Biochemist: The target is a stress protein of the CspA family.
Target sequence: MQEGTVKFFNEAKGFGFITPADGSKDIFVHSSGLNTRSIQENDKVVFDVQKSDKGLNAVNVKLA
Starting nanobody, numbered sequentially: QVQLVESGGGLVQAGGSLKVSCAASGRTSRIDLTAWFRQAPGKEREFVSGIYRSGTTYYADSVKGRFTISRDNTKNTVSLQMDSLKPEDTAVYYCAAVPAAFDGYGNAEYYLYWGQGTQVTVSS

Predicted complex (target, then binder):
Amino acid sequence: MQEGTVKFFNEAKGFGFITPADGSKDIFVHSSGLNTRSIQENDKVVFDVQKSDKGLNAVNVKLA
Amino acid sequence: QVQLVESGGGLVQAGGSLKVSCAASGRTSRIDLTAWFRQAPGKEREFVSGIYRSGTTYYADSVKGRFTISRDNTKNTVSLQMDSLKPEDTAVYYCAAVPAAFDGYGNAEYYLYWGQGTQVTVSS
């Protein structure tokens, strides 16, 4: 489980990116990976990282 | 909001050169990655080249050494100089941008803002 800050989340398109607290590159999050109703820019979150063919995805995203 | 408008497409003979440009307007200060994608009929959009806010550039293998991406921050414009053009470069070229810096820069699904595209046709 990792911590980060939401970089942006576009509700119409159903995706965004999270900036991890450890300084690694921004991680993609799809709306299906949210374990909360919604997130927005600058929200503090905790999440798990799932490896996929297209790279790393944030999943189980919750407000911290 | 960010709006992207491509220009500079056209018809050119194989071996020729063409420059396409992407003008950005709106809240452009937050853009971390701008890229060119292209789409030929019946194919999926494919990554061509990208430029990060830092100035770091990336190219698809099929265009490396022939295409050069550049940015003019005073005009909020990202350009793609295309040299040694081949018929297989024929496509609609799209500008895309996103306010995030990530490793999957070749994945079209990760880009938030898109232009309308500009047609590039390379005749043999």
């Amino acid at each position: 489980m990792q911590e980060g800050t939401v970089k942006f989340f576009n509700e119409a398109k159903g995706f965004g990116f999270i900036t991890p607290a450890d300084g690694s590159k921004d991680i993609f999050v799809h709306s299906s990976g949210l374990n909360t109703r919604s997130i927005q820019e600058n929200d503090k979150v905790v999440f798990d990282v799932q490896k996929s063919d297209k790279g790393l995805n944030a999943v189980n995203v919750k407000l911290a | 909001q960010v709006q992207l408008v491509e220009s500079g497409g056209g018809l050119v003979q194989a071996g020729g050169s063409l420059k396409v440009s992407c003008a950005a307007s709106g809240r452009t200060s937050r853009i971390d990655l701008t890229a060119w994608f292209r789409q030929a009929p019946g194919k999926e959009r494919e990554f061509v080249s990208g430029i990060y806010r830092s100035g770091t550039t990336y190219y698809a293998d099929s265009v490396k050494g022939r295409f050069t991406i550049s940015r003019d921050n005073t005009k909020n414009t990202v350009s793609l100089q295309m040299d040694s053009l081949k018929p297989e470069d024929t496509a609609v070229y799209y500008c895309a941008a996103v306010p995030a810096a990530f490793d999957g820069y070749g994945n079209a699904e990760y880009y938030l803002y898109w232009g309308q595209g500009t047609q590039v046709t390379v005749s043999s």

Structural biologist: All structures and effects here are computed predictions of the interface, not measurements.

Biochemist: The starting design is our reference until a step beats it. First come F102Y, Y110D and L112Y, in the nanobody's CDR3. F102 rests on target F17, and Y110 on target F17 and F28. L112 meets target F8, N10 and F15, and its backbone hydrogen-bonds to target K13. Is this variant predicted to bind better?

Structural biologist: No, far worse, with no reliable placement on the target. Aspartate probably suits that aromatic surface poorly, though any of the three could contribute.

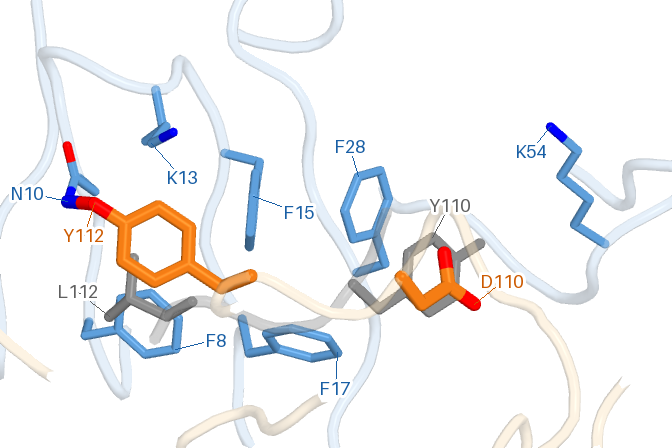
L112Y and Y110D near target F8, F15, F17 and F28, with old side chains gray, new ones orange and target residues blue. Only one of the repeated predictions is pictured each time, with dashes for its possible hydrogen bonds; the text follows the consensus of the predictions, so the two can differ.

Biochemist: Next, F102L with E109L. F102 touches target F17, while E109 lies against target K54 in a salt bridge. Would ordering this give me a better binder?

Structural biologist: No, a much worse one, by prediction. L102 still reaches F17, but L109 only grazes target F15, and nanobody N107 loses its hydrogen bond to the K54 backbone. A looser hold on that target loop may be responsible.

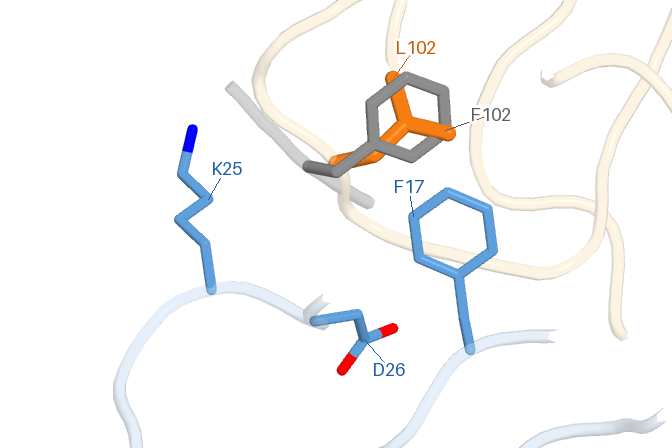
F102L beside target F17, K25 and D26.

Biochemist: P99 sits on target F8, F102 on F17, and Y110 on F17 and F28. What do P99S, F102Q and Y110R do to binding?

Structural biologist: They are predicted to weaken it greatly. S99 and Q102 keep the same partners, R110 touches F28 and hydrogen-bonds to target N57 and the K54 backbone, and nanobody V98 reaches F17. Perhaps those gains cannot offset putting polar side chains against phenylalanines.

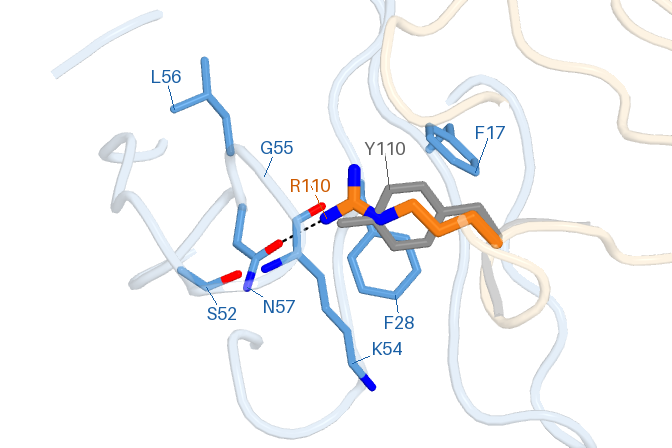
Y110R with target F28, K54 and N57.

Biochemist: How would you describe the impact of E109W, Y110P and Y111W? E109 pairs with target K54, Y110 covers target F17 and F28, and Y111 only brushes target F15.

Structural biologist: Strongly negative, the prediction suggests, and the binding geometry becomes uncertain. Proline between two bulky tryptophans could distort CDR3.

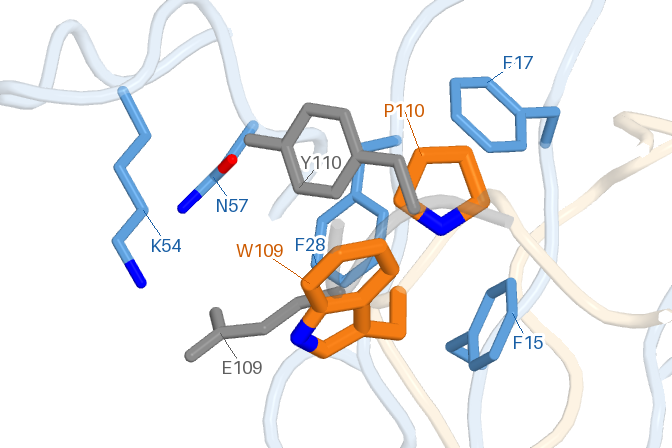
E109W and Y110P, laid onto the reference pose, near target F17, F28 and K54.

Biochemist: Now Y52F and P99A. Y52, in CDR2, grazes target K25, and P99 contacts target F8. Does this variant at least match the reference?

Structural biologist: No, its predicted binding falls short. F52 has no consistent partner, A99 stays on F8, and nanobody L112 loses its hydrogen bond to target K13. Proline's rigidity may help position the loop.

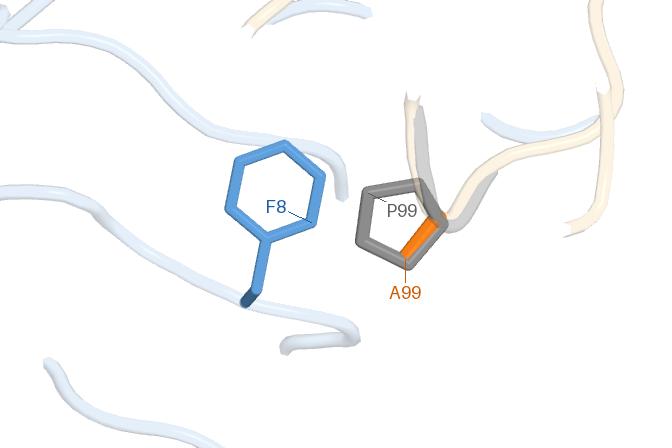
P99A against target F8.

Biochemist: Take P99V, A101H and F102H. P99 touches target F8, A101 hydrogen-bonds through its backbone to target D26, and F102 touches target F17. The effect?

Structural biologist: Negative, as modelled. V99 adds target K7, H101 keeps the backbone bonds, and H102 stays on F17. With no partner lost, the contacts don't explain the decline.

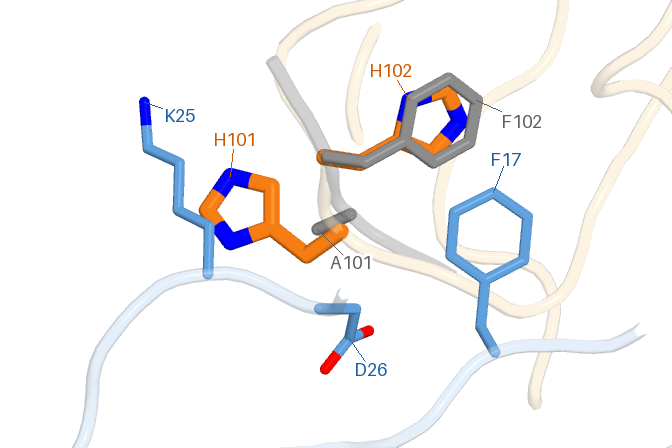
A101H and F102H near target F17, K25 and D26.

Biochemist: F102 and Y110 share target F17, and Y110 also reaches F28. Is the F102L, Y110S variant predicted to be the better binder?

Structural biologist: No, it is predicted to be far worse. Both new residues touch F17, but S110 misses F28. The smaller side chains probably leave the aromatic patch poorly covered.

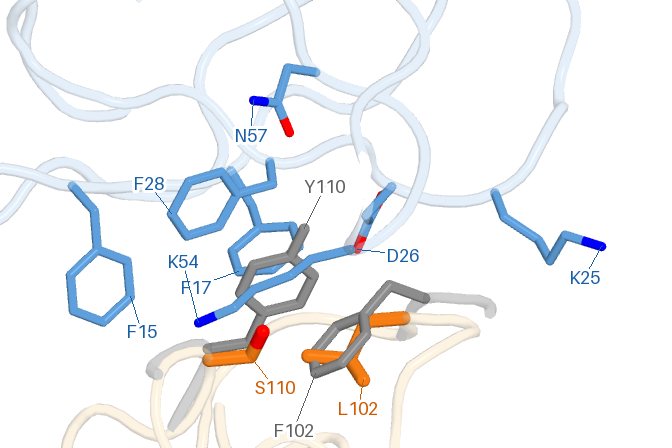
Y110S and F102L around target F17 and F28.

Biochemist: N107 hydrogen-bonds to the backbone of target K54, and Y111 skims target F15. Should I expect a better binder from N107G with Y111P?

Structural biologist: No, expect a far poorer one, with no dependable pose. Glycine frees the backbone and proline constrains it, so the loop may change shape.

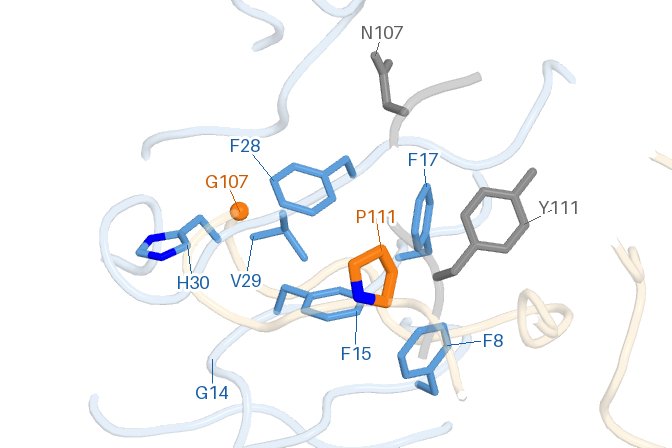
N107G and Y111P, laid onto the reference pose, with target F15, F17 and F28.

Biochemist: What do P99Y, E109Y and Y110I do to binding? The original residues contact target F8, K54 and the F17–F28 pair, respectively.

Structural biologist: Predicted binding drops sharply, and no trustworthy arrangement emerges. Crowding at 99 or the missing charge at 109 could contribute, but the causes cannot be separated.

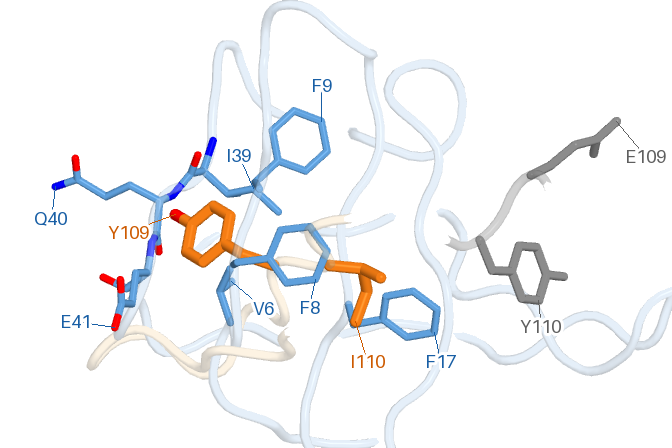
Y110I and E109Y, laid onto the reference pose, with target F8, F9 and F17.

Biochemist: How would you describe the impact of N107F with Y110R? N107 hydrogen-bonds to the target's K54 backbone, and Y110 lies on target F17 and F28.

Structural biologist: Positive, by prediction, so this becomes the reference. F107 lies against K54, while R110 contacts F28 and K54 and hydrogen-bonds to the K54 backbone and target N57. Nanobody V98 gains F17. Arginine probably takes over the backbone bond while phenylalanine covers lysine's hydrocarbon stem. Y110R also appeared in a losing variant, so its companions matter.

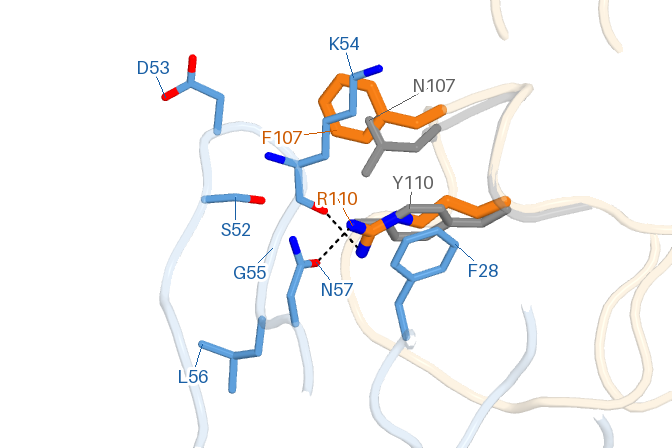
Y110R and N107F with target F28, K54 and N57.

Biochemist: Next are D32F, F102H and D103S. D32, in CDR1, salt-bridges to target K7 but sits near the like-charged target D26. F102 touches target F17, and D103 salt-bridges to target K25. Does this clear the new bar?

Structural biologist: No, it is predicted to fall far short. F32 leans on K7, H102 touches F17 and D26, and S103 hardly reaches K25. Nanobody R110 also loses its bond to the target's K54 backbone. Giving up both lysine pairings may be costly.

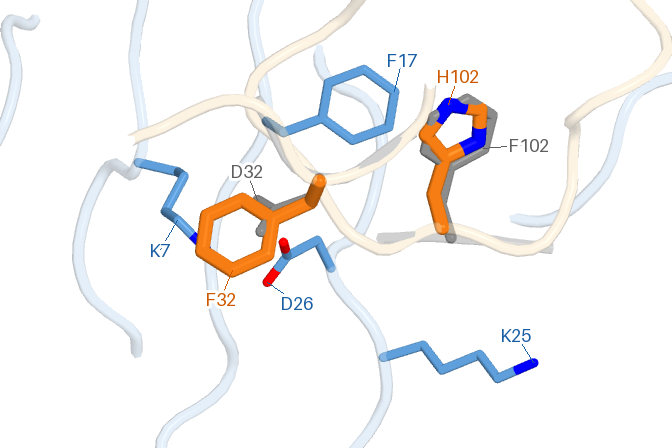
F102H and D32F near target K7, F17 and D26.

Biochemist: R30 salt-bridges to target E41, D32 pairs with target K7 near D26, and Y52 now has no regular partner. What is the effect of R30K, D32E and Y52R?

Structural biologist: Positive, as computed, and all three carry forward into the new reference. K30 keeps the E41 bridge, while E32 and R52 make no lasting contact. Nanobody F102 gains D26, and D103 loses its bridge to target K25. Less repulsion from D26 might help, but the contacts offer no clear explanation.

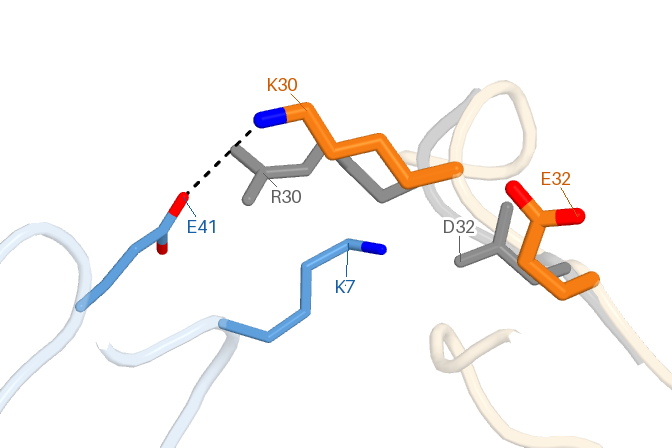
R30K and D32E with target K7 and E41.

Biochemist: Consider F102L, F107L and R110Y. F102 touches target F17 and D26, and F107 touches target K54. R110 spans target F17, F28 and K54, hydrogen-bonding to N57 and the K54 backbone. Is this predicted to bind better?

Structural biologist: No, worse. L107 keeps K54 and Y110 keeps both rings, but arginine's hydrogen bonds disappear, L102 loses D26, and nanobody V98 leaves F17. Nanobody E32 pairs with target K7, while R52 nears the like-charged target K25. The lost hydrogen bonds plausibly contribute.

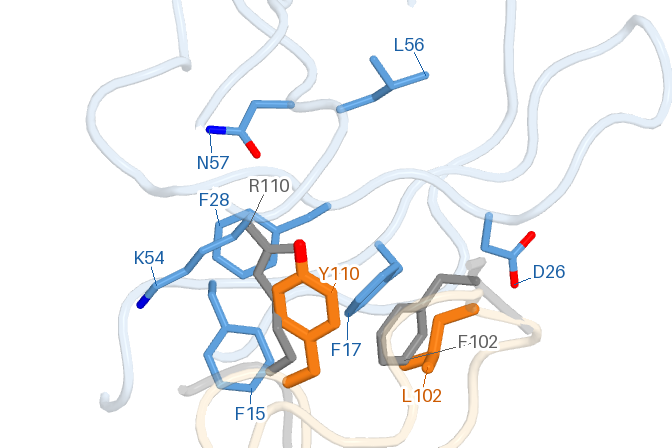
R110Y and F102L around target F17, F28, K54 and N57.

Biochemist: Would A101D, F102P and R110Y be worth ordering over the reference? A101's backbone bonds to target D26, F102 touches F17 and D26, and R110 links the target's rings to K54 and N57.

Structural biologist: No, the prediction is an equivalent binder, so the reference stays. D101 keeps the backbone bonds and adds a salt bridge to target K25. P102 touches F17, and Y110 covers F17 and F28 while bonding to the K54 backbone. Nanobody E32 pairs with K7, though E32 and R52 both approach like charges. The new bridges may offset the losses, and evidently 102 need not be aromatic in this setting.

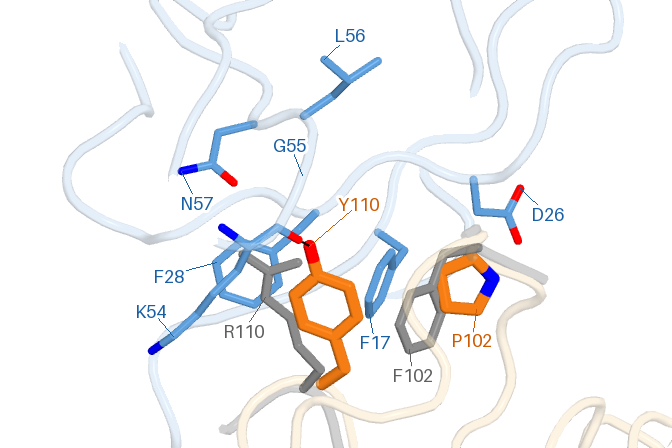
R110Y and F102P near target F17, F28 and K54.

Biochemist: What do R27Q, F107D and R110V do to binding? R27, in CDR1, salt-bridges to target E41, F107 lies on target K54, and R110 contacts target F17, F28, K54 and N57.

Structural biologist: They weaken it greatly in the model. D107 forms a salt bridge with K54, but Q27 loses E41, and V110 keeps only the rings. One new charge pair apparently cannot repay those losses.

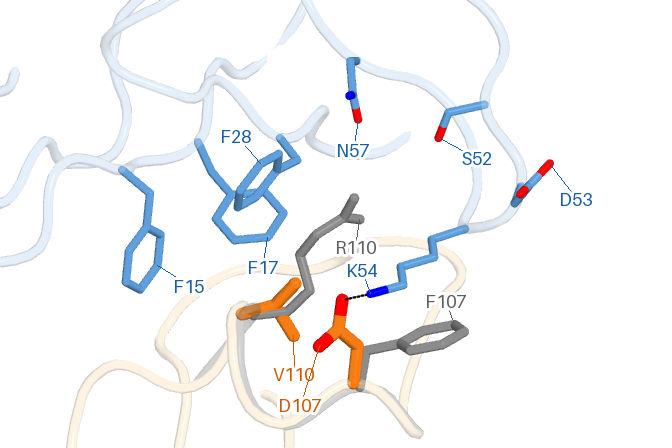
R110V and F107D with target F17, F28 and K54.

Biochemist: A100 nestles against target F17 and D26, A101 bonds to D26, and L112 contacts target F8, N10, K13 and F15. How would you describe the impact of A100I, A101Y and L112Q?

Structural biologist: Heavily negative, by prediction, with no credible pose. Isoleucine may crowd a tight site, and glutamine may suit the rings less well than leucine.

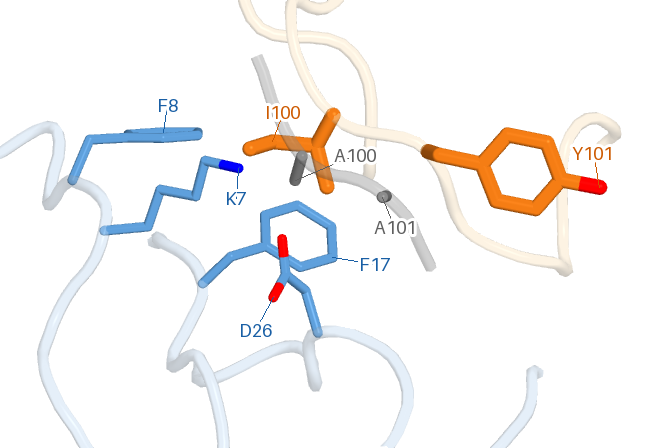
A100I and A101Y near target F8, F17 and D26.

Biochemist: Do F102Q, D103W and F107Y together match the reference? F102 touches target F17 and D26, D103 touches target K25, and F107 touches target K54.

Structural biologist: No, they fall far below it in predicted binding. All three keep their partners, except that Q102 loses D26. Glutamine may cover F17 poorly, but the contacts hardly explain so large a drop.

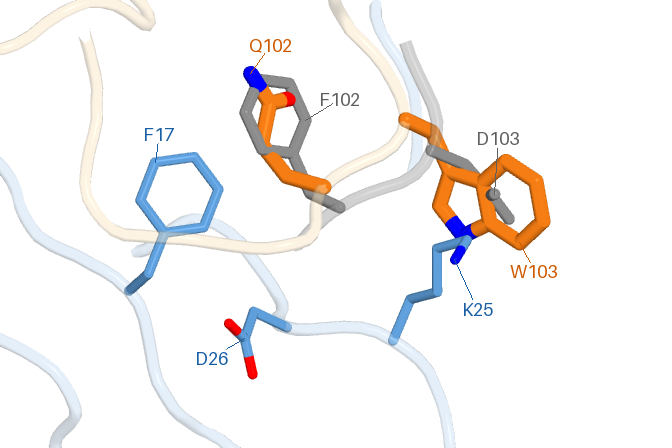
F102Q and D103W beside target F17, K25 and D26.

Biochemist: And the effect of A100G, A101F and E109G? A100 touches target F17 and D26, A101 bonds to D26, and E109 salt-bridges to target K54.

Structural biologist: Negative, and strongly so in the prediction. Both glycines only graze the target, and the K54 bridge disappears. F101 keeps the backbone bonds and touches target K25, while nanobody D103 regains its K25 bridge and F102 loses D26. Two glycines probably thin the packing and loosen the loop.

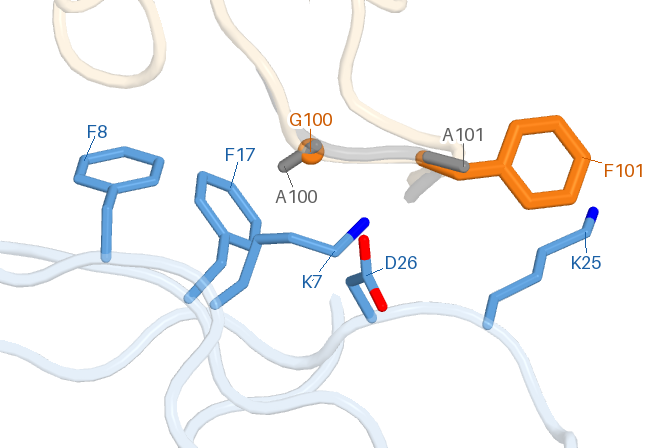
A101F and A100G near target F17, K25 and D26.

Biochemist: Which design comes out best overall?

Structural biologist: The one carrying R30K, D32E, Y52R, N107F and Y110R. It is predicted to bind far better than the start, with a confidently modelled interface.
Final sequence: QVQLVESGGGLVQAGGSLKVSCAASGRTSKIELTAWFRQAPGKEREFVSGIRRSGTTYYADSVKGRFTISRDNTKNTVSLQMDSLKPEDTAVYYCAAVPAAFDGYGFAERYLYWGQGTQVTVSS

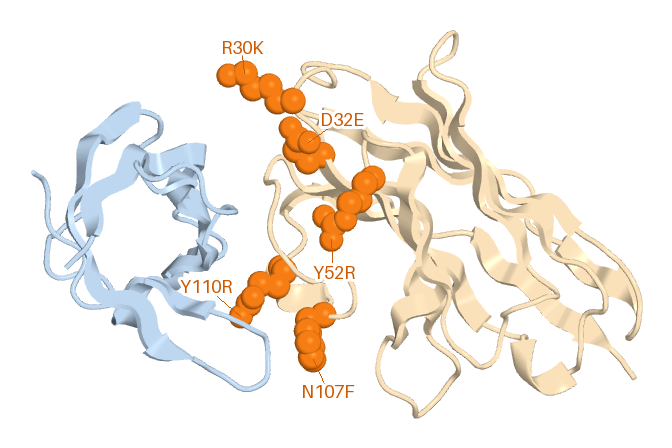
The final complex, with the target pale blue, the nanobody pale orange and side chains that differ from the start as orange spheres.

Biochemist: So what does this target want from a binder?

Structural biologist: The predictions favor nonpolar CDR3 residues over the target's F8, F15 and F17: V98, P99, a small A100, F102 and L112. Proline at 102 is tolerated in one combination. Position 101 holds target D26 through its backbone, a contact that survives several side chains.

Around target F28, K54 and N57, they favor F107 together with R110, which both packs and hydrogen-bonds, plus an acidic E109. At the edges, basic residues at nanobody 27 and 30 meet target E41, and D103 lies against target K25.

They disfavor polar replacements at 99 and 102, small side chains at 110, losing the charge at 109, and glycine or proline within 107 to 111. Since every step combines substitutions, these preferences are inferences about groups of changes.